User: What is the target, and where does the binder sit?

Model: It is a DUF7341 domain-containing protein from Micromonosporaceae, possibly just one domain of it. The site is mostly helical, with nonpolar patches among polar and charged side chains. A 72-residue minibinder meets it mainly through its second and third helices.

User: Here is the target: MMTPTAHADTLTADVDQLTKPIHVAIQGRIITHPSLLDALRDACTPSANSGGNITRRAPTSRPPARLDTIDRLAEIYVGISTWHSRLNLPSPPRNADWQKAVLRAFPAAVPDLAPAIADYLRDEIHDWWRVAAVGSGWRPEQLRKLR

And the starting binder: HMEGLSPRARAVAERARAVAAGDPSLELVFEEQLFLLDLLRGEFSPEEIRQSLRRLLRAIERARRRNRRARR

The predicted pose of the binder on its target:
Amino acid sequence: MMTPTAHADTLTADVDQLTKPIHVAIQGRIITHPSLLDALRDACTPSANSGGNITRRAPTSRPPARLDTIDRLAEIYVGISTWHSRLNLPSPPRNADWQKAVLRAFPAAVPDLAPAIADYLRDEIHDWWRVAAVGSGWRPEQLRKLR
Amino acid sequence: HMEGLSPRARAVAERARAVAAGDPSLELVFEEQLFLLDLLRGEFSPEEIRQSLRRLLRAIERARRRNRRARR
């Protein structure tokens, strides 16, 4: 069993990468990537804003949405909604980014949970992190190195 | 966005909307998923879309039951 501090570090890092832009230092520059939730949502849609070519810069990220990816995104969003209710948190903002705002509030609620419930929530969030990473083309070890 | 759905898929979507009604976050999940499916429906068969909507309906139903129990 991990210590309480190690659990909090992993939980916070998972939530941060799911909800905030990811910065990568490459050759003295900072490259900013979308949060993992935004990246997974982007993977559900094509980059088709123009009558032009679907490949605007041979993006390695490209894939058109797969139905499985759409379904996985729904499962994560429903999971966020369920835990939001179980944690008795304030009403979510009614906008397209509600999932990030709600999820960011989860770590602060964890210390008040029974240990078994807290472990279950940490495990679910880590699973969301892994699903979003893989579904958007990240390797999990890459993301861990950025922490 | 329901206008492009087959009659059977639309029936499932209407049921999912009804189950989500009254829970703000589930309403948002439903509307977002319906939008994504509508945006990309040309890439999937009508039956694939209907099955995705059935999975969404089941997920919303489970969440609604759990949310009701959590309030007791």

How are mutants judged?

Model: Each is compared with the incumbent, the best design so far. All structures and binding effects are predictions from modelled interfaces, not measurements. Mutations are always in the binder.

User: What does p.Ala63Ser do?

Model: It is expected to help, and becomes the incumbent. In helix 3, alanine only grazes the target's Val78 and Thr82, whereas serine hydrogen-bonds to Thr82. Adding a hydroxyl with little extra bulk probably explains the gain, although binder Ala70 loses contact with target Arg86.

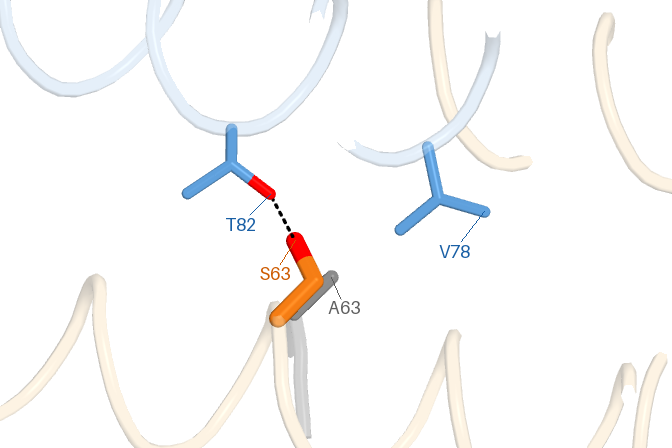
Position 63 in p.Ala63Ser, with the old side chain gray, the new one orange, and target Val78 and Thr82 blue. Dashes in these pictures mark polar contacts in a single prediction; the description keeps to bonds found in a majority of the models.

User: And p.Arg66Ala, along the same helix?

Model: This mutant underperforms badly in silico. The binder's arginine only brushes target Thr82, yet with alanine there is no reliable placement of the binder. So light a contact does not explain so large a loss. Arginine stays.

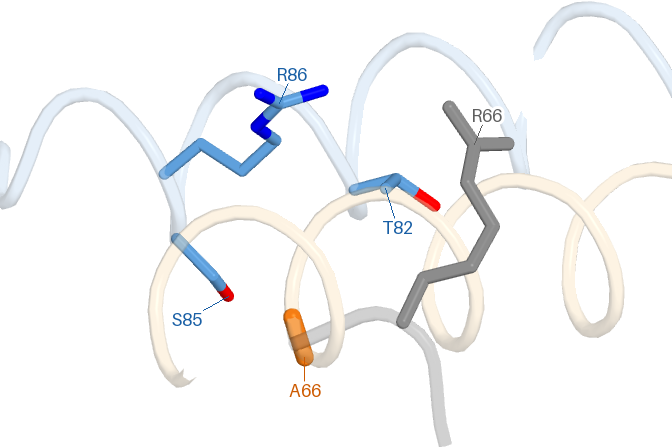
The p.Arg66Ala mutant laid onto the incumbent's pose, near target Thr82, Ser85 and Arg86.

User: What about p.Val29Ala in helix 2?

Model: It is expected to hurt greatly, so valine is kept. Valine rests against the target's aromatic Tyr77 and Trp98, while the alanine mutant yields no convincing complex. Removing two methyl groups plausibly leaves this hydrophobic patch underfilled.

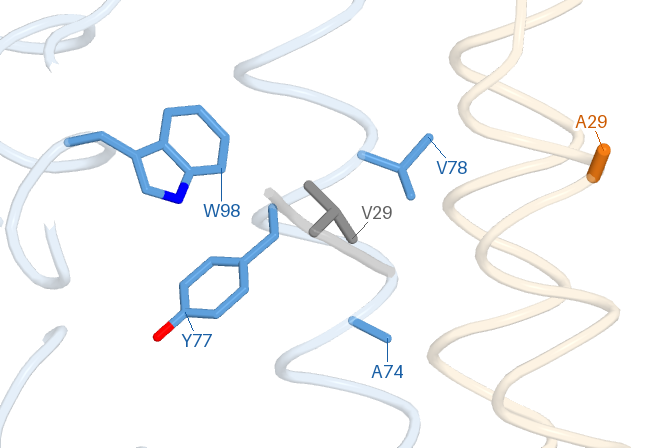
The p.Val29Ala mutant overlaid on the incumbent's pose, with target Ala74, Tyr77, Val78 and Trp98.

User: How does p.Gln33Glu fare?

Model: It heavily underperforms in silico and is dropped. The helix 2 glutamine hydrogen-bonds to the backbone of target Ile70 and lies against Ala74; with glutamate, the binding arrangement is uncertain. Glutamate is similar in shape, but it is charged and cannot donate a hydrogen bond to a backbone carbonyl, which may contribute.

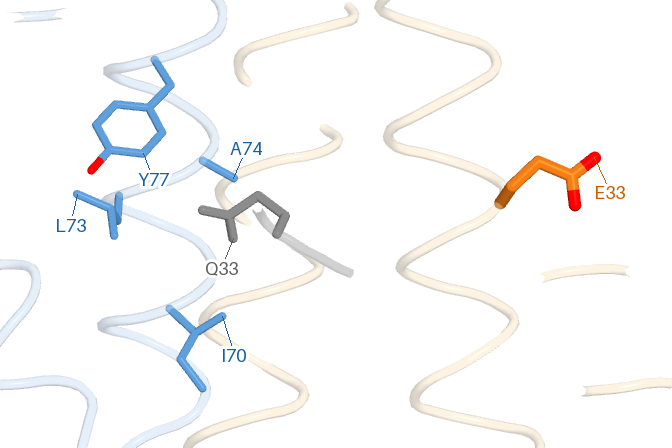
The p.Gln33Glu mutant laid onto the incumbent's pose, beside target Ile70, Leu73, Ala74 and Tyr77.

User: And the pair p.Gln33Glu/p.Phe44Ile?

Model: Together they are expected to make little difference, and neither is adopted. Glu33 keeps the contact with target Ala74 but lacks the backbone bond. In the binder's loop, Phe44 covers target Ala65, Arg66, Leu67 and Ile70, while isoleucine meets Pro63 and Leu67. Binder Glu32 also trades a hydrogen bond to target Trp98 for a salt bridge to Arg41. These rearrangements may compensate, so the glutamine's bond is not indispensable in every setting.

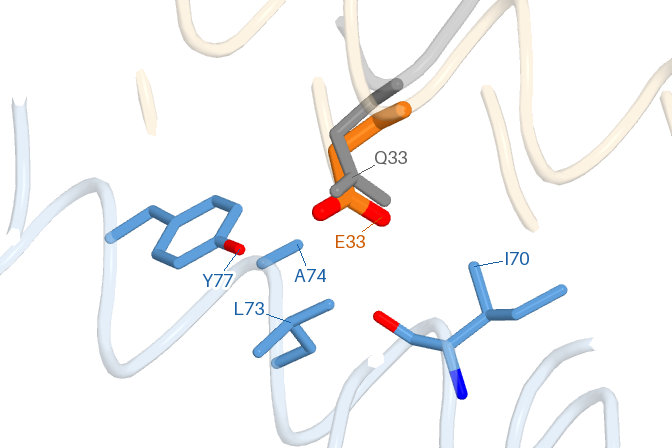
The p.Gln33Glu mutation within the double mutant, with target Ile70, Leu73, Ala74 and Tyr77.

User: What happens with p.Leu39Gln?

Model: It outperforms the incumbent in silico and replaces it. The helix 2 leucine hardly reaches target Thr45, and glutamine has no consistent partner in this model. Elsewhere, binder Ala70 regains target Arg86, while binder Asn67 loses a hydrogen bond to target Ser85. A polar residue may suit a position that buries so little, but the contacts give no clear explanation.

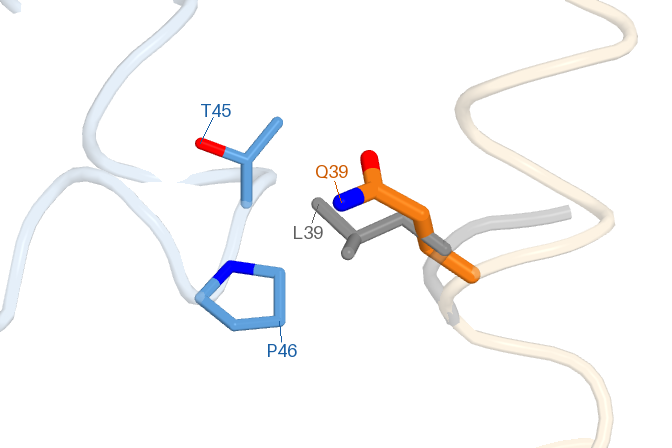
The p.Leu39Gln mutation beside target Thr45 and Pro46.

User: What does p.Phe44Ala do?

Model: It comes out about level in silico, so the incumbent stands. Alanine gives up the ring's contacts with target Ala65, Arg66, Leu67 and Ile70, and binder Glu32 loses hydrogen bonds to target Trp98 and Gln99. However, binder Leu40 now settles against target Arg66 and Leu67, perhaps covering for the ring.

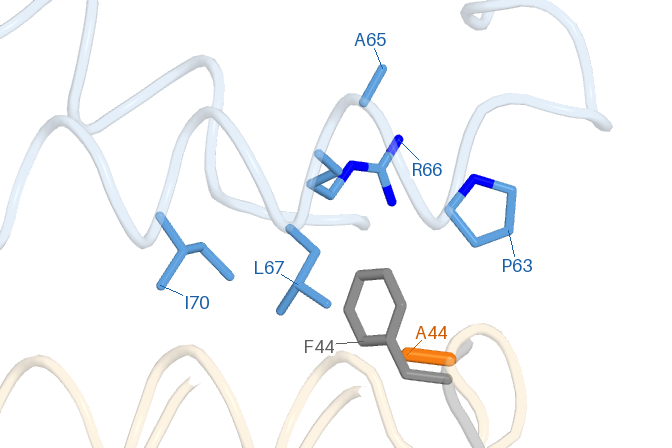
The p.Phe44Ala mutation with target Pro63, Ala65, Arg66, Leu67 and Ile70.

User: How about p.Leu26Gln/p.Gln33Leu, both in helix 2?

Model: The pair is expected to hurt substantially and is discarded. At position 26, packing against target Ser81 gives way to a backbone hydrogen bond with it. Leu33 touches target Ala74 and Tyr77, but its side chain cannot hydrogen-bond to Ile70. Binder Glu32 also loses its bonds to target Trp98 and Gln99. Either mutation, or both, could be responsible.

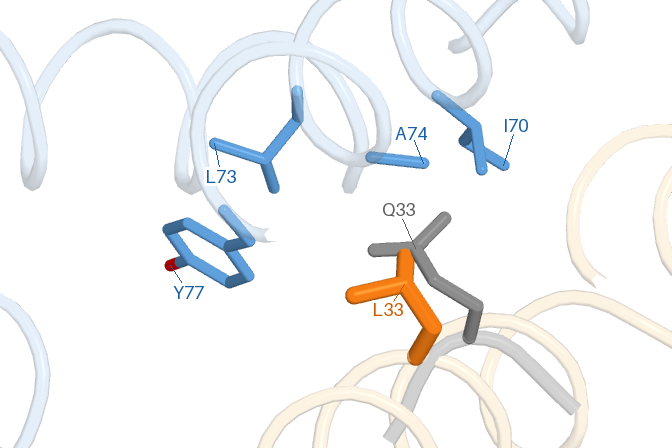
The p.Gln33Leu mutation with target Ile70, Leu73, Ala74 and Tyr77.

User: And p.Ser25Gly/p.Phe44Ala?

Model: This mutant outperforms in silico, and both mutations carry forward. Near the start of helix 2, serine hydrogen-bonds to target Ser81 and leans on Trp98. Glycine instead bonds through the backbone to Ser81 and Gln99, possibly because it can approach more closely. Ala44 exchanges the ring's broad contacts for target Pro64. Binder Glu27 and Glu32 gain salt bridges to target Arg94 and Arg41, respectively, though binder Val29 and Glu32 lose contacts with target Trp98. Since p.Phe44Ala alone is neutral, glycine probably drives the gain, at least alongside Ala44.

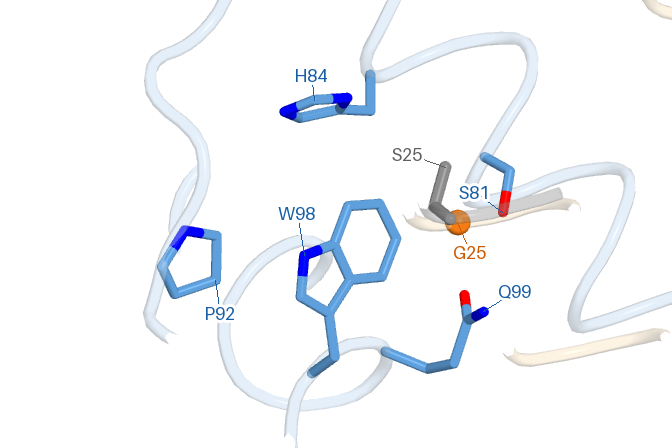
The p.Ser25Gly mutation among target Ser81, His84, Pro92, Trp98 and Gln99.

User: What about p.Glu43Asp in the loop?

Model: It underperforms by a wide margin in silico, and glutamate remains. Glu43 forms a salt bridge with target Arg66, whereas the aspartate mutant cannot be placed with confidence. The charge is unchanged, so the shorter side chain may hold it awkwardly or alter the loop's shape.

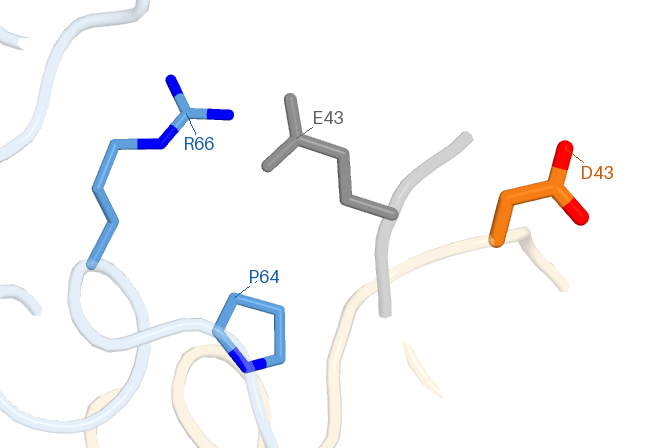
The p.Glu43Asp mutant overlaid on the incumbent's pose, near target Pro64 and Arg66.

User: How does p.Glu31Tyr fare?

Model: It is expected to hurt severely and is not kept. The helix 2 glutamate pairs with target Arg94, while tyrosine finds no lasting contact. The binder shifts, separating its Asp23, Gly25 and Leu28 from their respective target partners Ser85, Ser81 and Arg94. This suggests that the salt bridge helps position this end of the helix.

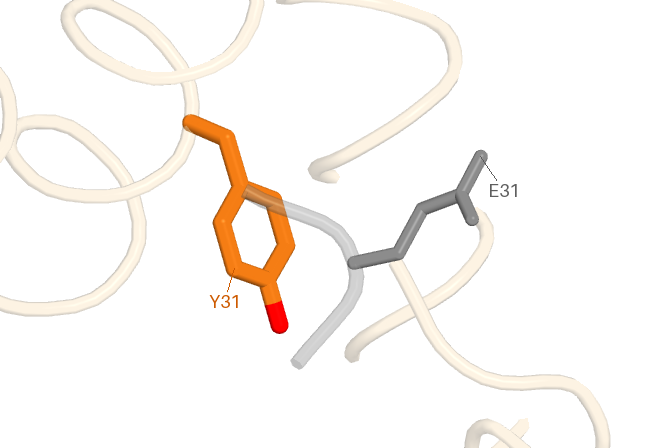
The p.Glu31Tyr mutation, with the incumbent laid onto the mutant's pose.

User: And p.Glu43Ser?

Model: No real change is expected, so the incumbent stays. Serine gives up the salt bridge to target Arg66 and just skims Pro63, while binder Glu48 and Arg55 gain packing against target Leu67 and Asp71. The bridge therefore looks dispensable, and its loss alone cannot explain the aspartate result.

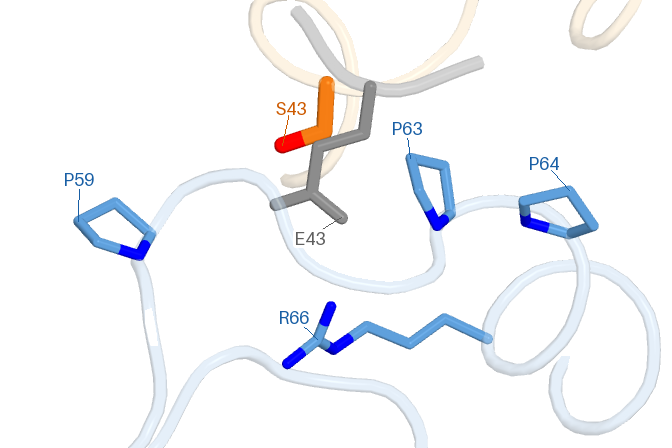
The p.Glu43Ser mutation with target Pro59, Pro63, Pro64 and Arg66.

User: What does p.Ser63Val do?

Model: In silico it underperforms sharply, so serine is retained. Valine removes the hydroxyl that bonds to target Thr82, and no dependable complex emerges. Alanine also lacks that hydroxyl yet is accommodated, so valine's branched bulk is probably part of the problem.

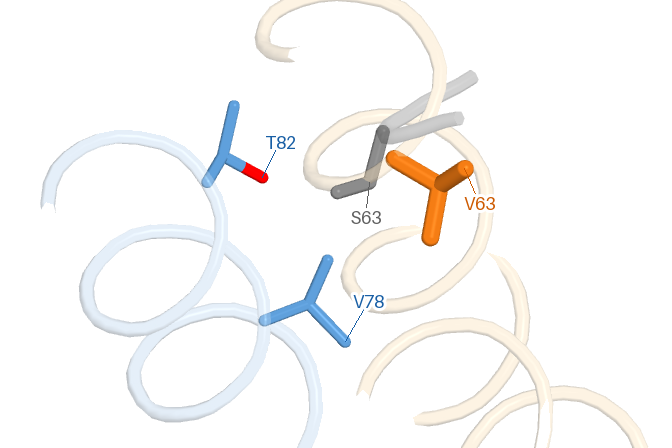
The p.Ser63Val mutant laid onto the incumbent's pose, beside target Val78 and Thr82.

User: How about p.Glu48Asp?

Model: It roughly ties in silico and is not adopted. The helix 3 glutamate lies against target Pro63; aspartate keeps that contact and adds Leu67. Neither forms a salt bridge with the target, which may be why reach matters little here.

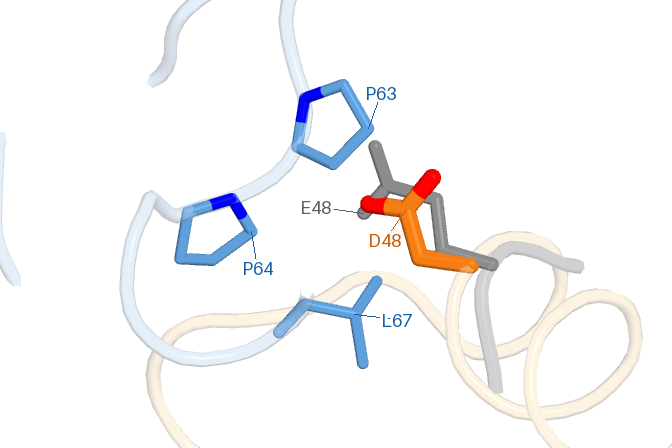
The p.Glu48Asp mutation near target Pro63, Pro64 and Leu67.

User: What happens with p.Glu27Ile?

Model: It is expected neither to help nor to hurt, leaving the incumbent in place. A salt bridge from helix 2 to target Arg94 becomes a glancing contact, and binder Glu48 picks up target Leu67. Binder Glu31 may be enough to satisfy that arginine.

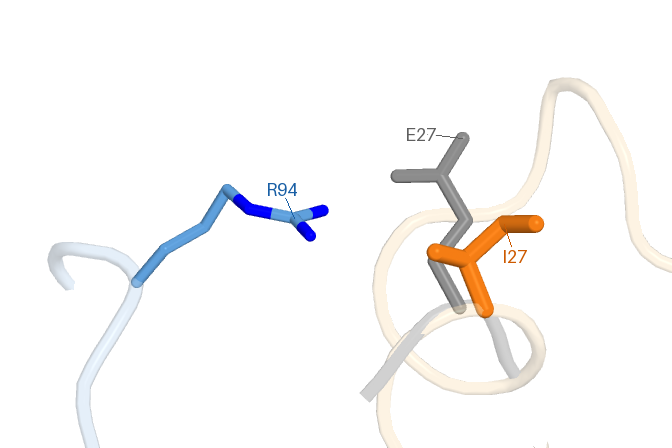
The p.Glu27Ile mutation beside target Arg94.

User: And p.Gly25Asp?

Model: This mutation is expected to hurt a great deal, so glycine stays. Gly25 makes backbone hydrogen bonds to target Ser81 and Gln99, while aspartate leaves the binder's position unresolved. Serine also fits here, so the extra bulk, the charge or both probably suit this close approach poorly.

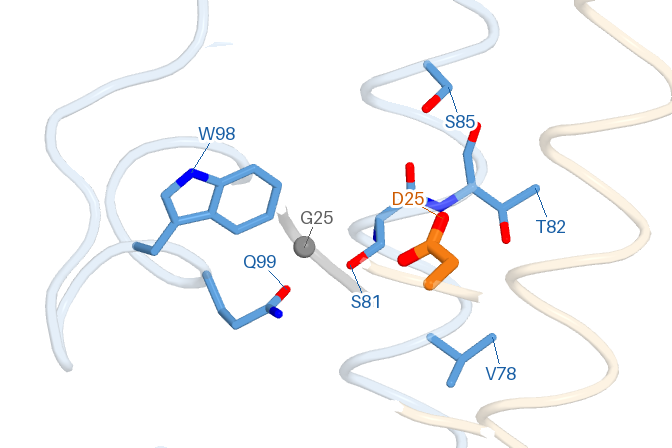
The p.Gly25Asp mutant overlaid on the incumbent's pose, with target residues including Ser81, Trp98 and Gln99.

User: Which design is best overall?

Model: The p.Ser25Gly/p.Leu39Gln/p.Phe44Ala/p.Ala63Ser design far outperforms the start in silico. Its interface is confidently predicted, and in that model its Gln39 rests against target Pro46.

Its sequence is: HMEGLSPRARAVAERARAVAAGDPGLELVFEEQLFLLDQLRGEASPEEIRQSLRRLLRAIERSRRRNRRARR

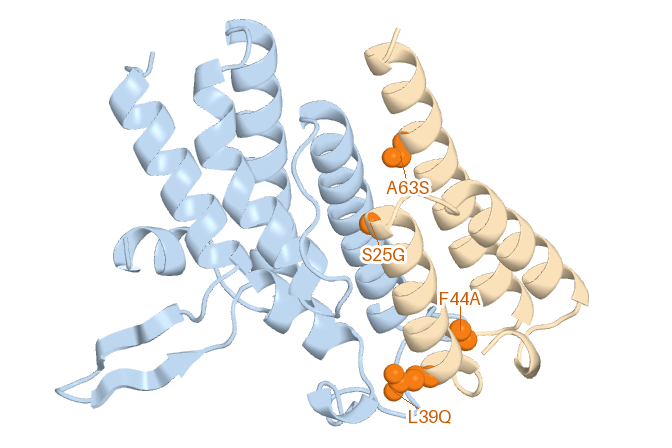
The whole complex, with the target pale blue, the binder pale orange, and side chains that differ from the start as orange spheres.

User: What does this target want from a binder?

Model: Along binder helix 2, the predictions favor glycine at 25 beside target Ser81 and Gln99, hydrophobic valine at 29 against Tyr77 and Val78, glutamate at 31 for Arg94, and generally glutamine at 33 for the Ile70 backbone. Binder Leu36, Leu37 and Leu40 surround target Ile70, and binder Glu32 and Arg55 pair with target Arg41 and Asp71, though no mutant tests these.

In helix 3, they favor a small hydrogen-bonding serine at 63 facing target Thr82, and arginine at 66. Polar glutamine is preferred to leucine at 39, while positions 27, 44 and 48 tolerate the replacements tried.

They disfavor aspartate at 25 or 43, alanine at 29 or 66, tyrosine at 31, valine at 63, and glutamate at 33 on its own.